The target is a tetratricopeptide repeat protein from an unclassified Pseudomonas.

Target sequence: MPTYYHLGLALTDLGQYREAAEAFSTGLQRQPDYAWAYYARGIAYDHLGDKDDAKADFMKFSQIANKKYVLEEQKAKLAEYRISMP

Starting nanobody, numbered sequentially along the chain: QVQLVESGGGSVQAGGSLRLSCAASGYTSGINAFGWFRQAPGKEREGVAALILGLGKSYYADSVKGRFTVSLDNAKNTVYLQMNSLKPEDTALYYCAASFLYRTDDGYKEPYRYWGQGTQVTVSA

Co-folded model of the target and the binder:
């Protein structure tokens, strides 16, 4: 998972959003509880205009993430999709 | 700690070539990723190229694919960006970046922790 998470983040910085989503998906097959990979894949889908897939990933992130590490930036992005993280 | 020093920037006419260098020093054995970024005046910094050492693969932004090539000289701990067929829109401050592999799920991670000071590339028409 960590290598594929790192790749997905690098691909996002390159504007390669579909490839980033694929990298995150590969990592999630191996470690499906890696909360921040769902958030990062959601960001990639958001850039692609794939709103349903983005919302599904942000929802999963909201359900499994350790809330003490979630900052206002992430909460604001989730709010765009009507997902609340108190 | 990792220190990154870029060099090789300069001025060139459109169609020309430049090779940027990024010398890494410090605890370099743990580096998993190198990246090249650029920032033109009044624009956001954008990724240009990435090298993921754990996969042995390089990746490029669409705007530079086929023209730019990233490579690594392990013996010198130096990453290169070969820039061919340069265009005026390639004019920017170019940064080298690097990071170790992340091991924990304790927050959003940036792909690169260490950054150089940048080297200027100016491409005239």
């Amino acid at each position: 998972m960590p290598t594929y998470y790192h790749l997905g983040l690098a691909l996002t910085d390159l504007g390669q959003y579909r490839e980033a989503a694929e990298a995150f998906s590969t990592g999630l097959q191996r470690q499906p509880d890696y909360a921040w990979a769902y958030y990062a894949r959601g960001i990639a889908y958001d850039h692609l205009g794939d709103k349903d897939d983005a919302k599904a990933d942000f929802m999963k992130f909201s359900q499994i993430a350790n809330k003490k590490y979630v900052l206002e930036e992430q909460k604001a992005k989730l709010a765009e999709y009507r997902i609340s993280m108190p | 700690q990792v220190q990154l020093v870029e060099s090789g920037g300069g001025s060139v006419q459109a169609g020309g070539s430049l090779r940027l260098s990024c010398a890494a020093s410090g605890y370099t054995s743990g580096i998993n990723a190198f990246g090249w970024f650029r920032q033109a005046p009044g624009k956001e910094r954008e990724g240009v190229a990435a090298l993921i050492l754990g996969l042995g693969k390089s990746y490029y932004a669409d705007s530079v694919k086929g023209r730019f090539t990233v490579s690594l000289d392990n013996a010198k701990n130096t990453v290169y960006l070969q820039m061919n067929s340069l265009k005026p829109e390639d004019t920017a401050l170019y940064y080298c970046a690097a990071s170790f592999l992340y091991r924990t799920d304790d927050g959003y991670k940036e792909p690169y922790r260490y950054w150089g000071q940048g080297t200027q590339v100016t491409v005239s028409a």

All structures and binding effects here are computed, and none has been tested by experiment.

Design 1 makes two CDR3 mutations, E110F and P111W. E110 has no stable contact, while P111 rests on target L9 and makes a backbone hydrogen bond to target H6. The binder's predicted hold is essentially unchanged, so the starting design remains the running best. In a shifted pose, F110 packs against target H6 and L9 while W111 loses contact, so the gain and loss may cancel.

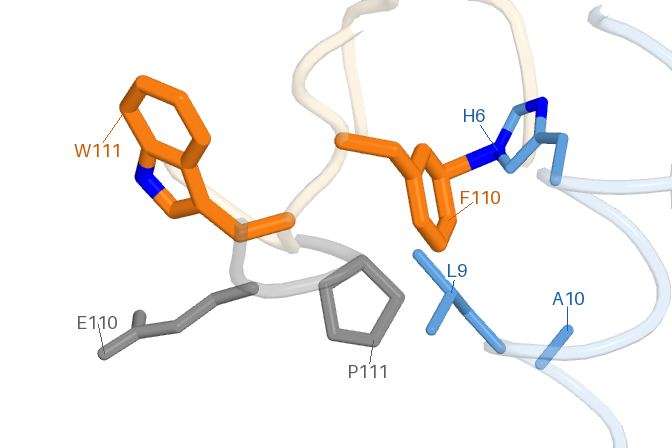
E110F and P111W by target H6, L9 and A10, with the old binder overlaid on the new pose; old side chains are gray, new ones orange and target residues blue. Dashes in these pictures mark polar contacts in a single prediction; the text goes by what most predictions agree on, which may be fewer bonds.

Design 2 combines N32D and Y108L. In CDR1, N32 packs against and hydrogen-bonds to target H6; in CDR3, Y108 lies against target L9, W36 and Y39. The pair appears to impair predicted binding severely. No reliable pose emerges. Leucine may cover that hydrophobic patch less well than an aromatic ring, but neither mutation is isolated.

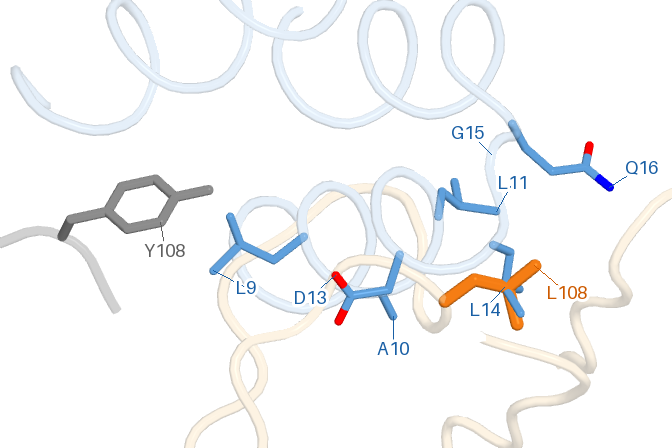
Y108L overlaid on the earlier pose, with target L9, A10, L11, D13 and L14.

Design 3 carries T104I and K109R in CDR3. T104 makes a backbone hydrogen bond to target Y34, and K109 leans on target Y5. These mutations seem to hurt modeled binding badly, and the binder cannot be placed with confidence. The old contacts offer little explanation, since isoleucine keeps the backbone groups and arginine keeps the charge.

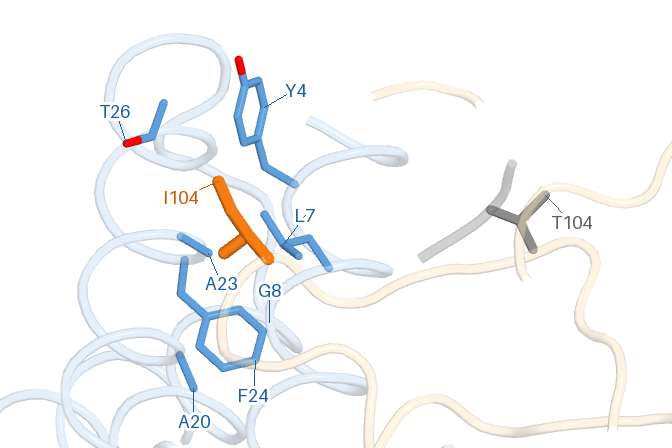
T104I overlaid on the earlier pose, with target residues including Y4, L7 and F24.

Design 4 introduces N32Y and S99D. N32 hydrogen-bonds to target H6, which S99 in CDR3 only grazes. With these installed, the nanobody is predicted to be a far inferior binder. There is no trustworthy pose to inspect. Tyrosine may be too bulky beside the histidine, though the aspartate could also contribute.

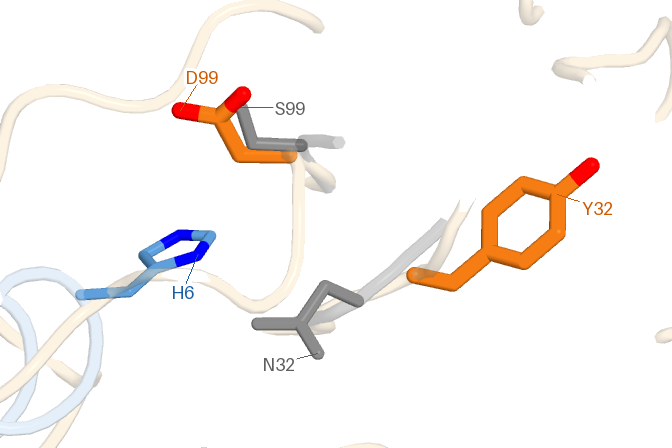
N32Y and S99D overlaid on the earlier pose, with target H6.

Design 5 pairs G30S with T104R. G30 in CDR1 has no lasting contact, and T104 bonds to target Y34 through its backbone. If we introduce both, we see tighter predicted binding, and this becomes the running best. S30 stays off the target and R104 keeps the backbone bond. Elsewhere, binder L55 gains packing on target Y4, and binder D62 a hydrogen bond to target Q16. Any benefit seems indirect, as neither new side chain adds a contact.

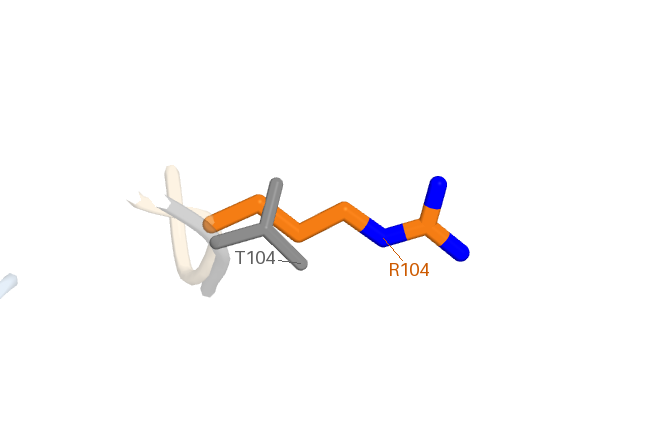
T104R, with no target residue near enough to draw.

Design 6 adds K109G and E110V to the running best. K109 packs against target Y5, and E110 has no regular partner. In this variant, the predicted hold is much weaker. No dependable pose is found. Glycine removes the lysine's packing and loosens the backbone, which this version of CDR3 may not accommodate.

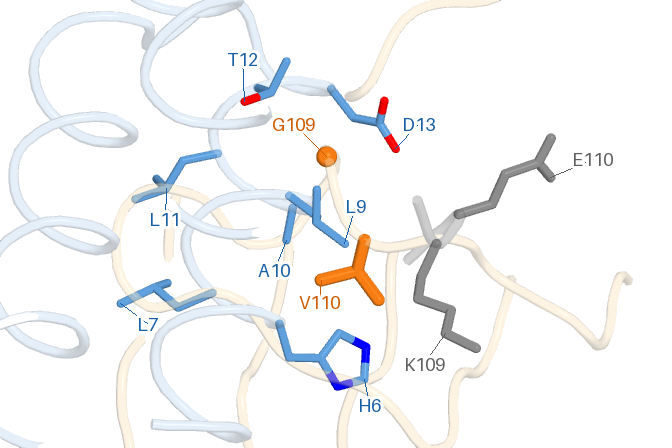
K109G and E110V overlaid on the earlier pose, with target H6, L7 and L9 through D13.

Design 7 makes N32H, L101N, D106Y and P111I. N32 hydrogen-bonds to target H6. In CDR3, L101 touches target P2 and T3, D106 touches target Y69, and P111 covers target L9, A10 and D13 while its backbone bonds to H6. The set appears to impair predicted binding greatly, leaving no credible pose. Losing the leucine's nonpolar surface or the proline's rigidity could matter, but the effects cannot be separated.

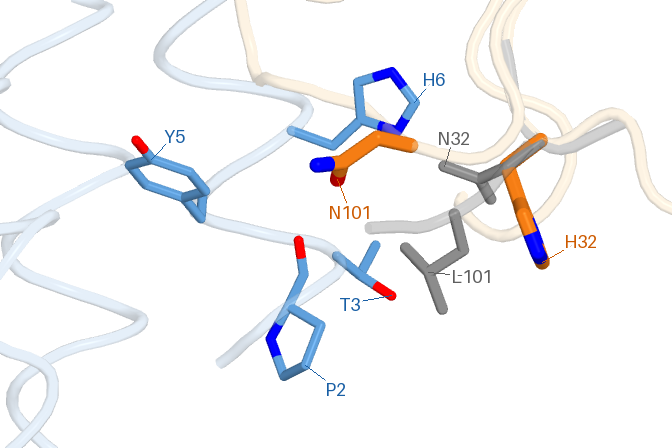
N32H and L101N overlaid on the earlier pose, with target P2, T3, Y5 and H6.

Design 8 combines N32D, S99D, Y102E and K109G. Target H6 takes a hydrogen bond from N32, is brushed by S99 and supports Y102 of CDR3, while K109 rests on target Y5. Together the mutations seem to help modeled binding, and all are carried into the new running best.

The pose shifts. D32 both hydrogen-bonds to and packs against target H6, G109 makes a backbone hydrogen bond to target Y5, and D99 and E102 have no stable contacts. Binder L101 now reaches target Y5 and H6, and R104 reaches target Y69, although the L55 and D62 contacts gained in design 5 disappear. Aspartate is a good hydrogen-bond acceptor for histidine, and glycine may let the loop settle differently. N32D, S99D and K109G each appeared in a much weaker design earlier, so their effects probably depend on the surrounding sequence.

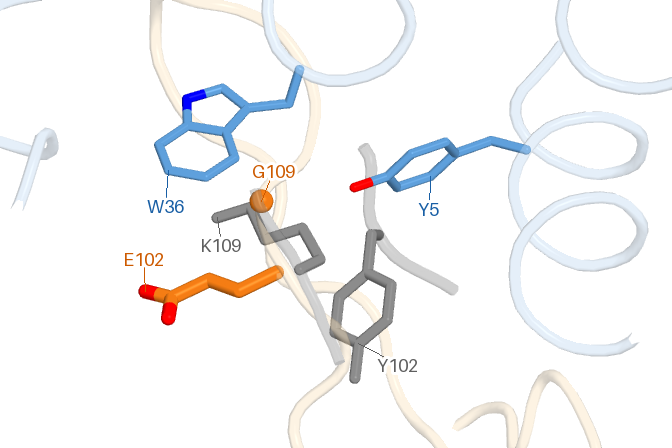
K109G and Y102E with target Y5 and W36, the old binder overlaid on the new pose.

Design 9 changes CDR2 with G54S and L55I. G54 skims target T3, and L55 packs against target T3 and L7. The result is predicted to be a markedly inferior binder. S54 and I55 keep the same partners, but binder L101 loses target Y5 and H6, and R104 loses target Y69. The local contacts do not explain the drop; a stiffer CDR2 might alter how CDR3 sits.

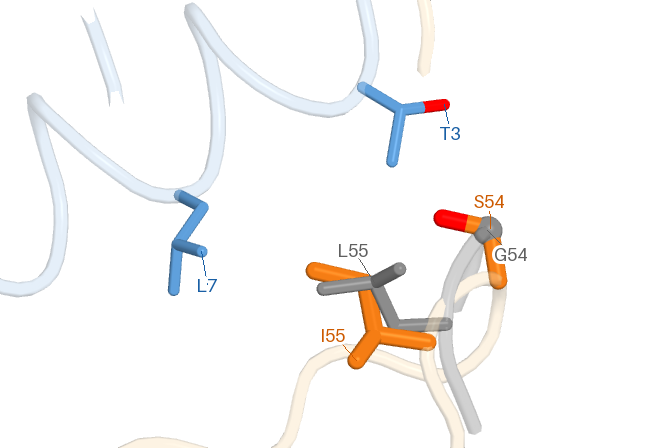
L55I and G54S with target T3 and L7.

Design 10 makes F100L and E110V in CDR3. F100 has no persistent contact, while E110 now lies against target W36 and close to the like-charged target E73. With these mutations we see tighter predicted binding, and the design becomes the running best.

V110 packs against target Y69, and L100 just brushes target H6. Binder L101 gains packing on target Y34, G109 a backbone hydrogen bond to that tyrosine, and P111 packing on target W36. Binder L55 loses target L7, and D105 and D106 give up some contact with target N66. Valine plausibly removes charge repulsion and suits the aromatic surroundings. F100L may share the credit, and design 6 shows that E110V does not go with a gain in every background.

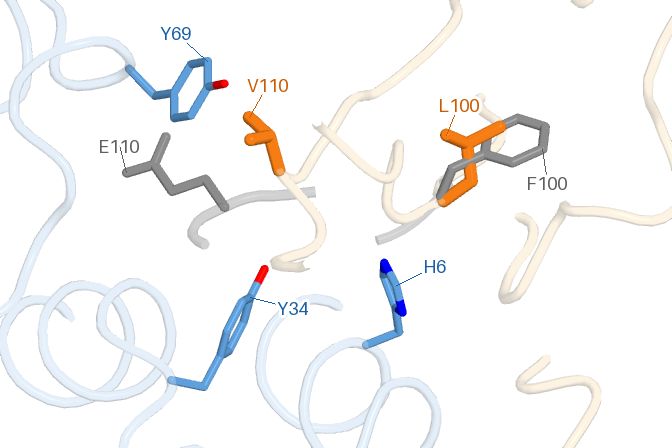
E110V and F100L with target H6, Y34 and Y69, the old binder overlaid on the new pose.

Design 11 carries Y59F, G109Y, V110I and R113F. Y59 in CDR2 spans target L7 and L11. In CDR3, the G109 backbone bonds to target Y34, V110 touches target Y69, and R113 forms a salt bridge with target D13. In this variant, the predicted hold is weaker. I110 stays on Y69, but F59 keeps only L7, Y109 merely grazes target W36, and F113 cannot pair with the charge on D13. These losses probably outweigh the new contacts of binder L55 with target L7 and binder D106 with target Y69.

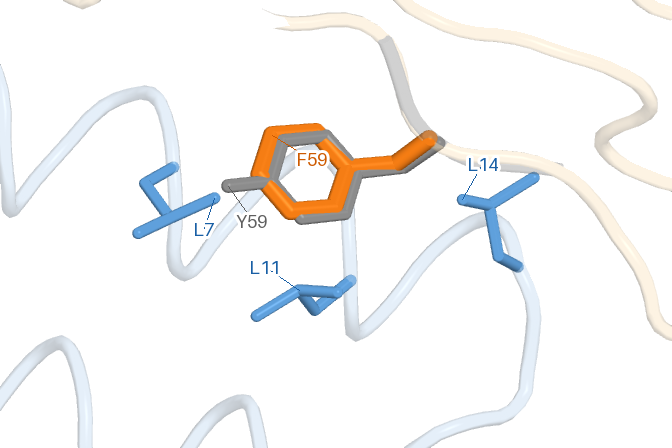
Y59F with target L7, L11 and L14.

Design 12 introduces D32L and D106Q. D32 sits against target H6, and D106 hydrogen-bonds to target N66. The pair appears to impair predicted binding sharply. L32 still packs on H6, but Q106 has no stable partner. Binder Y59 also loses target L11, and L101 loses target Y5 and Y34. The longer glutamine may miss the hydrogen-bond geometry, and leucine cannot offer the histidine a polar partner.

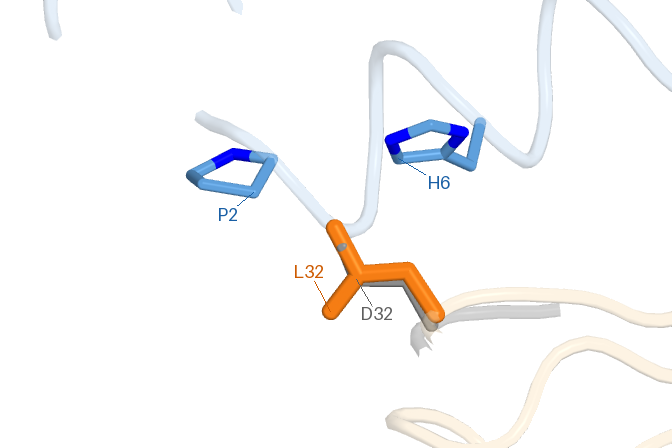
D32L with target P2 and H6.

Design 13 makes G56D, S58A, R104T and G109P. G56 and S58 in CDR2 have no regular contacts, R104 rests on target Y69, and the G109 backbone bonds to target Y34. The set seems to matter little for modeled binding, and the running best is kept. D56 and A58 remain unengaged. T104 packs against and hydrogen-bonds to target Y69, the P109 backbone bonds to target W36, and binder Y108 gains target N66. These gains may offset Y59 losing target L11 and L101 losing target Y5 and Y34.

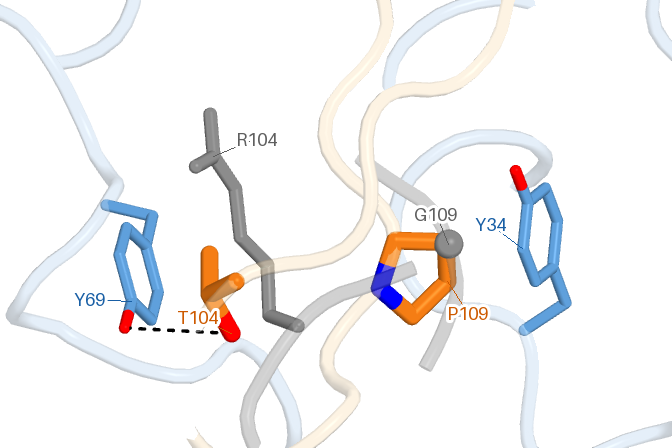
G109P and R104T with target Y34 and Y69.

Design 14 enlarges two side chains with I52F and D99E. I52 in CDR2 touches target L7, and D99 now packs against target H6. With these installed, the nanobody is expected to be a much poorer binder. F52 spreads over target H6, L7 and A10, and E99 stays on H6, but the pose moves. Despite some new contacts elsewhere, binder D32 loses its packing on H6, and L101 loses target P2 and Y5. The added bulk may push the binder out of its earlier fit.

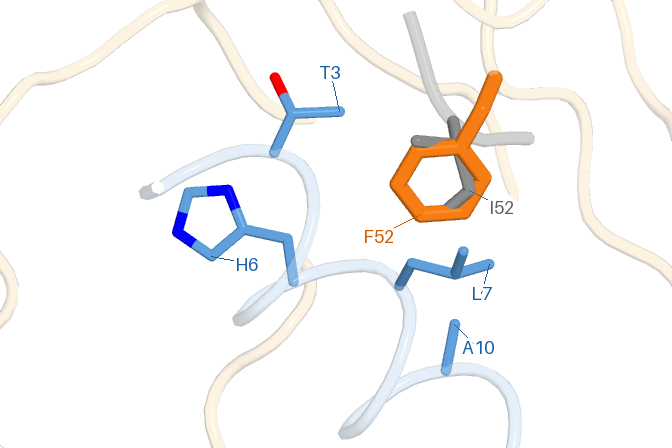
I52F with target T3, H6, L7 and A10.

Design 15 combines D32G, D106N, Y108H and V110T. D32 touches target H6, D106 hydrogen-bonds to target N66, Y108 packs against and hydrogen-bonds to target D33, and V110 rests on target Y69. Introducing them gives far looser predicted binding. In a shifted pose, G32, H108 and T110 make only glancing contacts, and N106 bonds through its backbone to target W36. Binder A33, I52 and L55 gain some packing, but L101 leaves target Y5, H6 and Y34. Changing so many contacting side chains probably unseats CDR3.

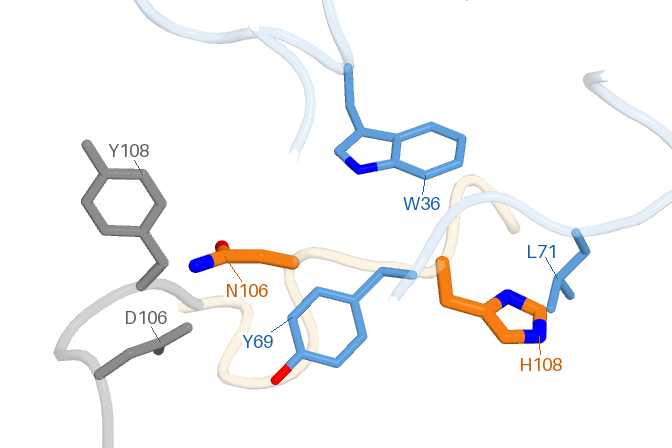
Y108H and D106N with target W36, Y69 and L71, the old binder overlaid on the new pose.

Design 16 makes I52L and L101K. I52 touches target L7, and L101 nestles among target P2, Y5, H6 and Y34. In this variant, the predicted hold is far weaker. The pose shifts, with L52 on target H6 and L7 and K101 only grazing P2. Binder D32 and L55 gain contacts, but G109, V110 and P111 lose target Y34, Y69 and Y5, respectively. A charged lysine probably fits poorly among these rings, although I52L may contribute.

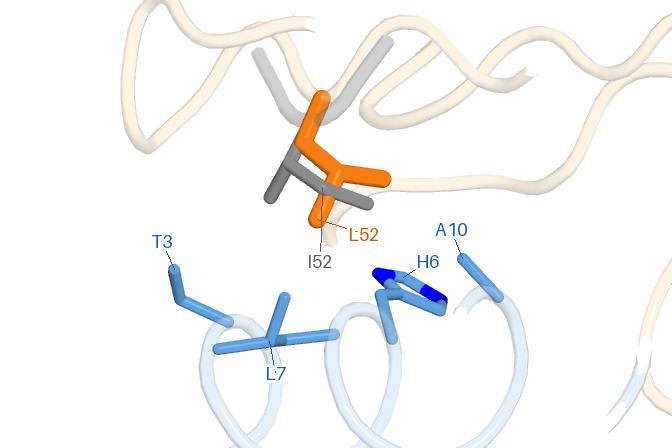
I52L with target T3, H6, L7 and A10.

Design 17 pairs Y59N with R104Y. Y59 covers target L7 and L11, and R104 lies against target Y69. The mutations appear to impair predicted binding. Y104 keeps the Y69 contact, while N59 reaches only L11, and binder L55 picks up L7. The small, polar asparagine likely covers the two leucines less well, though the tyrosine's effect is not isolated.

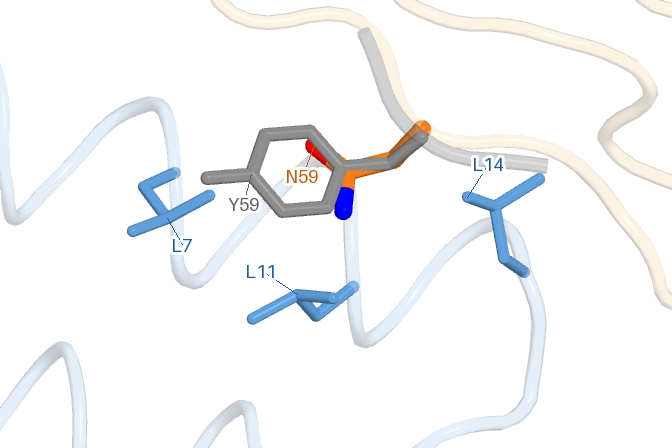
Y59N with target L7, L11 and L14.

The best overall is design 10, carrying G30S, N32D, S99D, F100L, Y102E, T104R, K109G and E110V. It has a confidently modeled interface and is predicted to bind far better than the starting nanobody.

Final sequence: QVQLVESGGGSVQAGGSLRLSCAASGYTSSIDAFGWFRQAPGKEREGVAALILGLGKSYYADSVKGRFTVSLDNAKNTVYLQMNSLKPEDTALYYCAADLLERRDDGYGVPYRYWGQGTQVTVSA

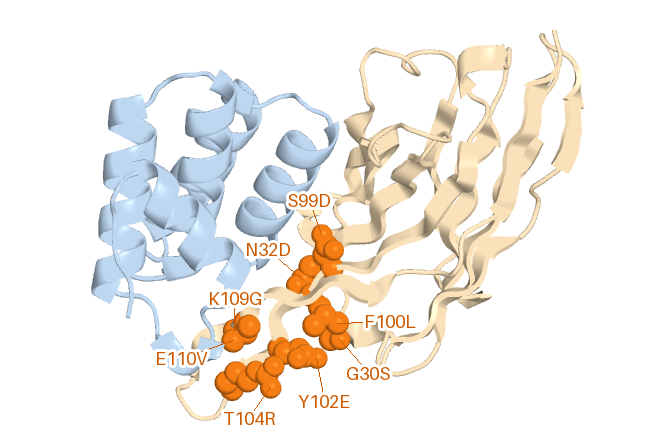
The whole final complex, with the target pale blue, the binder pale orange and side chains that differ from the start as orange spheres.

The predictions favor a binder that covers the target's N-terminal helix and reaches the nearby aromatic residues with CDR3. Around target H6, they favor short acidic side chains at binder positions 32 and 99, with leucine at 101 fitting among target P2, Y5, H6 and Y34. Further along the helix, binder I52 and Y59 supply hydrophobic cover for target L7 and L11, and L55 sits on target T3. Binder R113 provides a positive partner for target D13, which also meets framework F37 and the G47 backbone, while the Y60 backbone bonds to target Q16.

In the rest of CDR3, the models favor a small hydrophobic residue at 110 against target Y69, proline at 111 against target Y5 and W36, and side chains at 106 and 108 that hydrogen-bond to target N66 and D33. Positions 104 and 109 look more adaptable: arginine with glycine and threonine with proline fare similarly.

The predictions argue against charge or polarity at 101, an acid at 110 near target E73, added bulk at 52 and 99, and removal of Y59 or R113. Even conservative CDR2 mutations accompany large predicted losses. Because mutations always come in groups, these preferences are inferences, and a mutation that fares badly in one combination can belong to an improvement in another.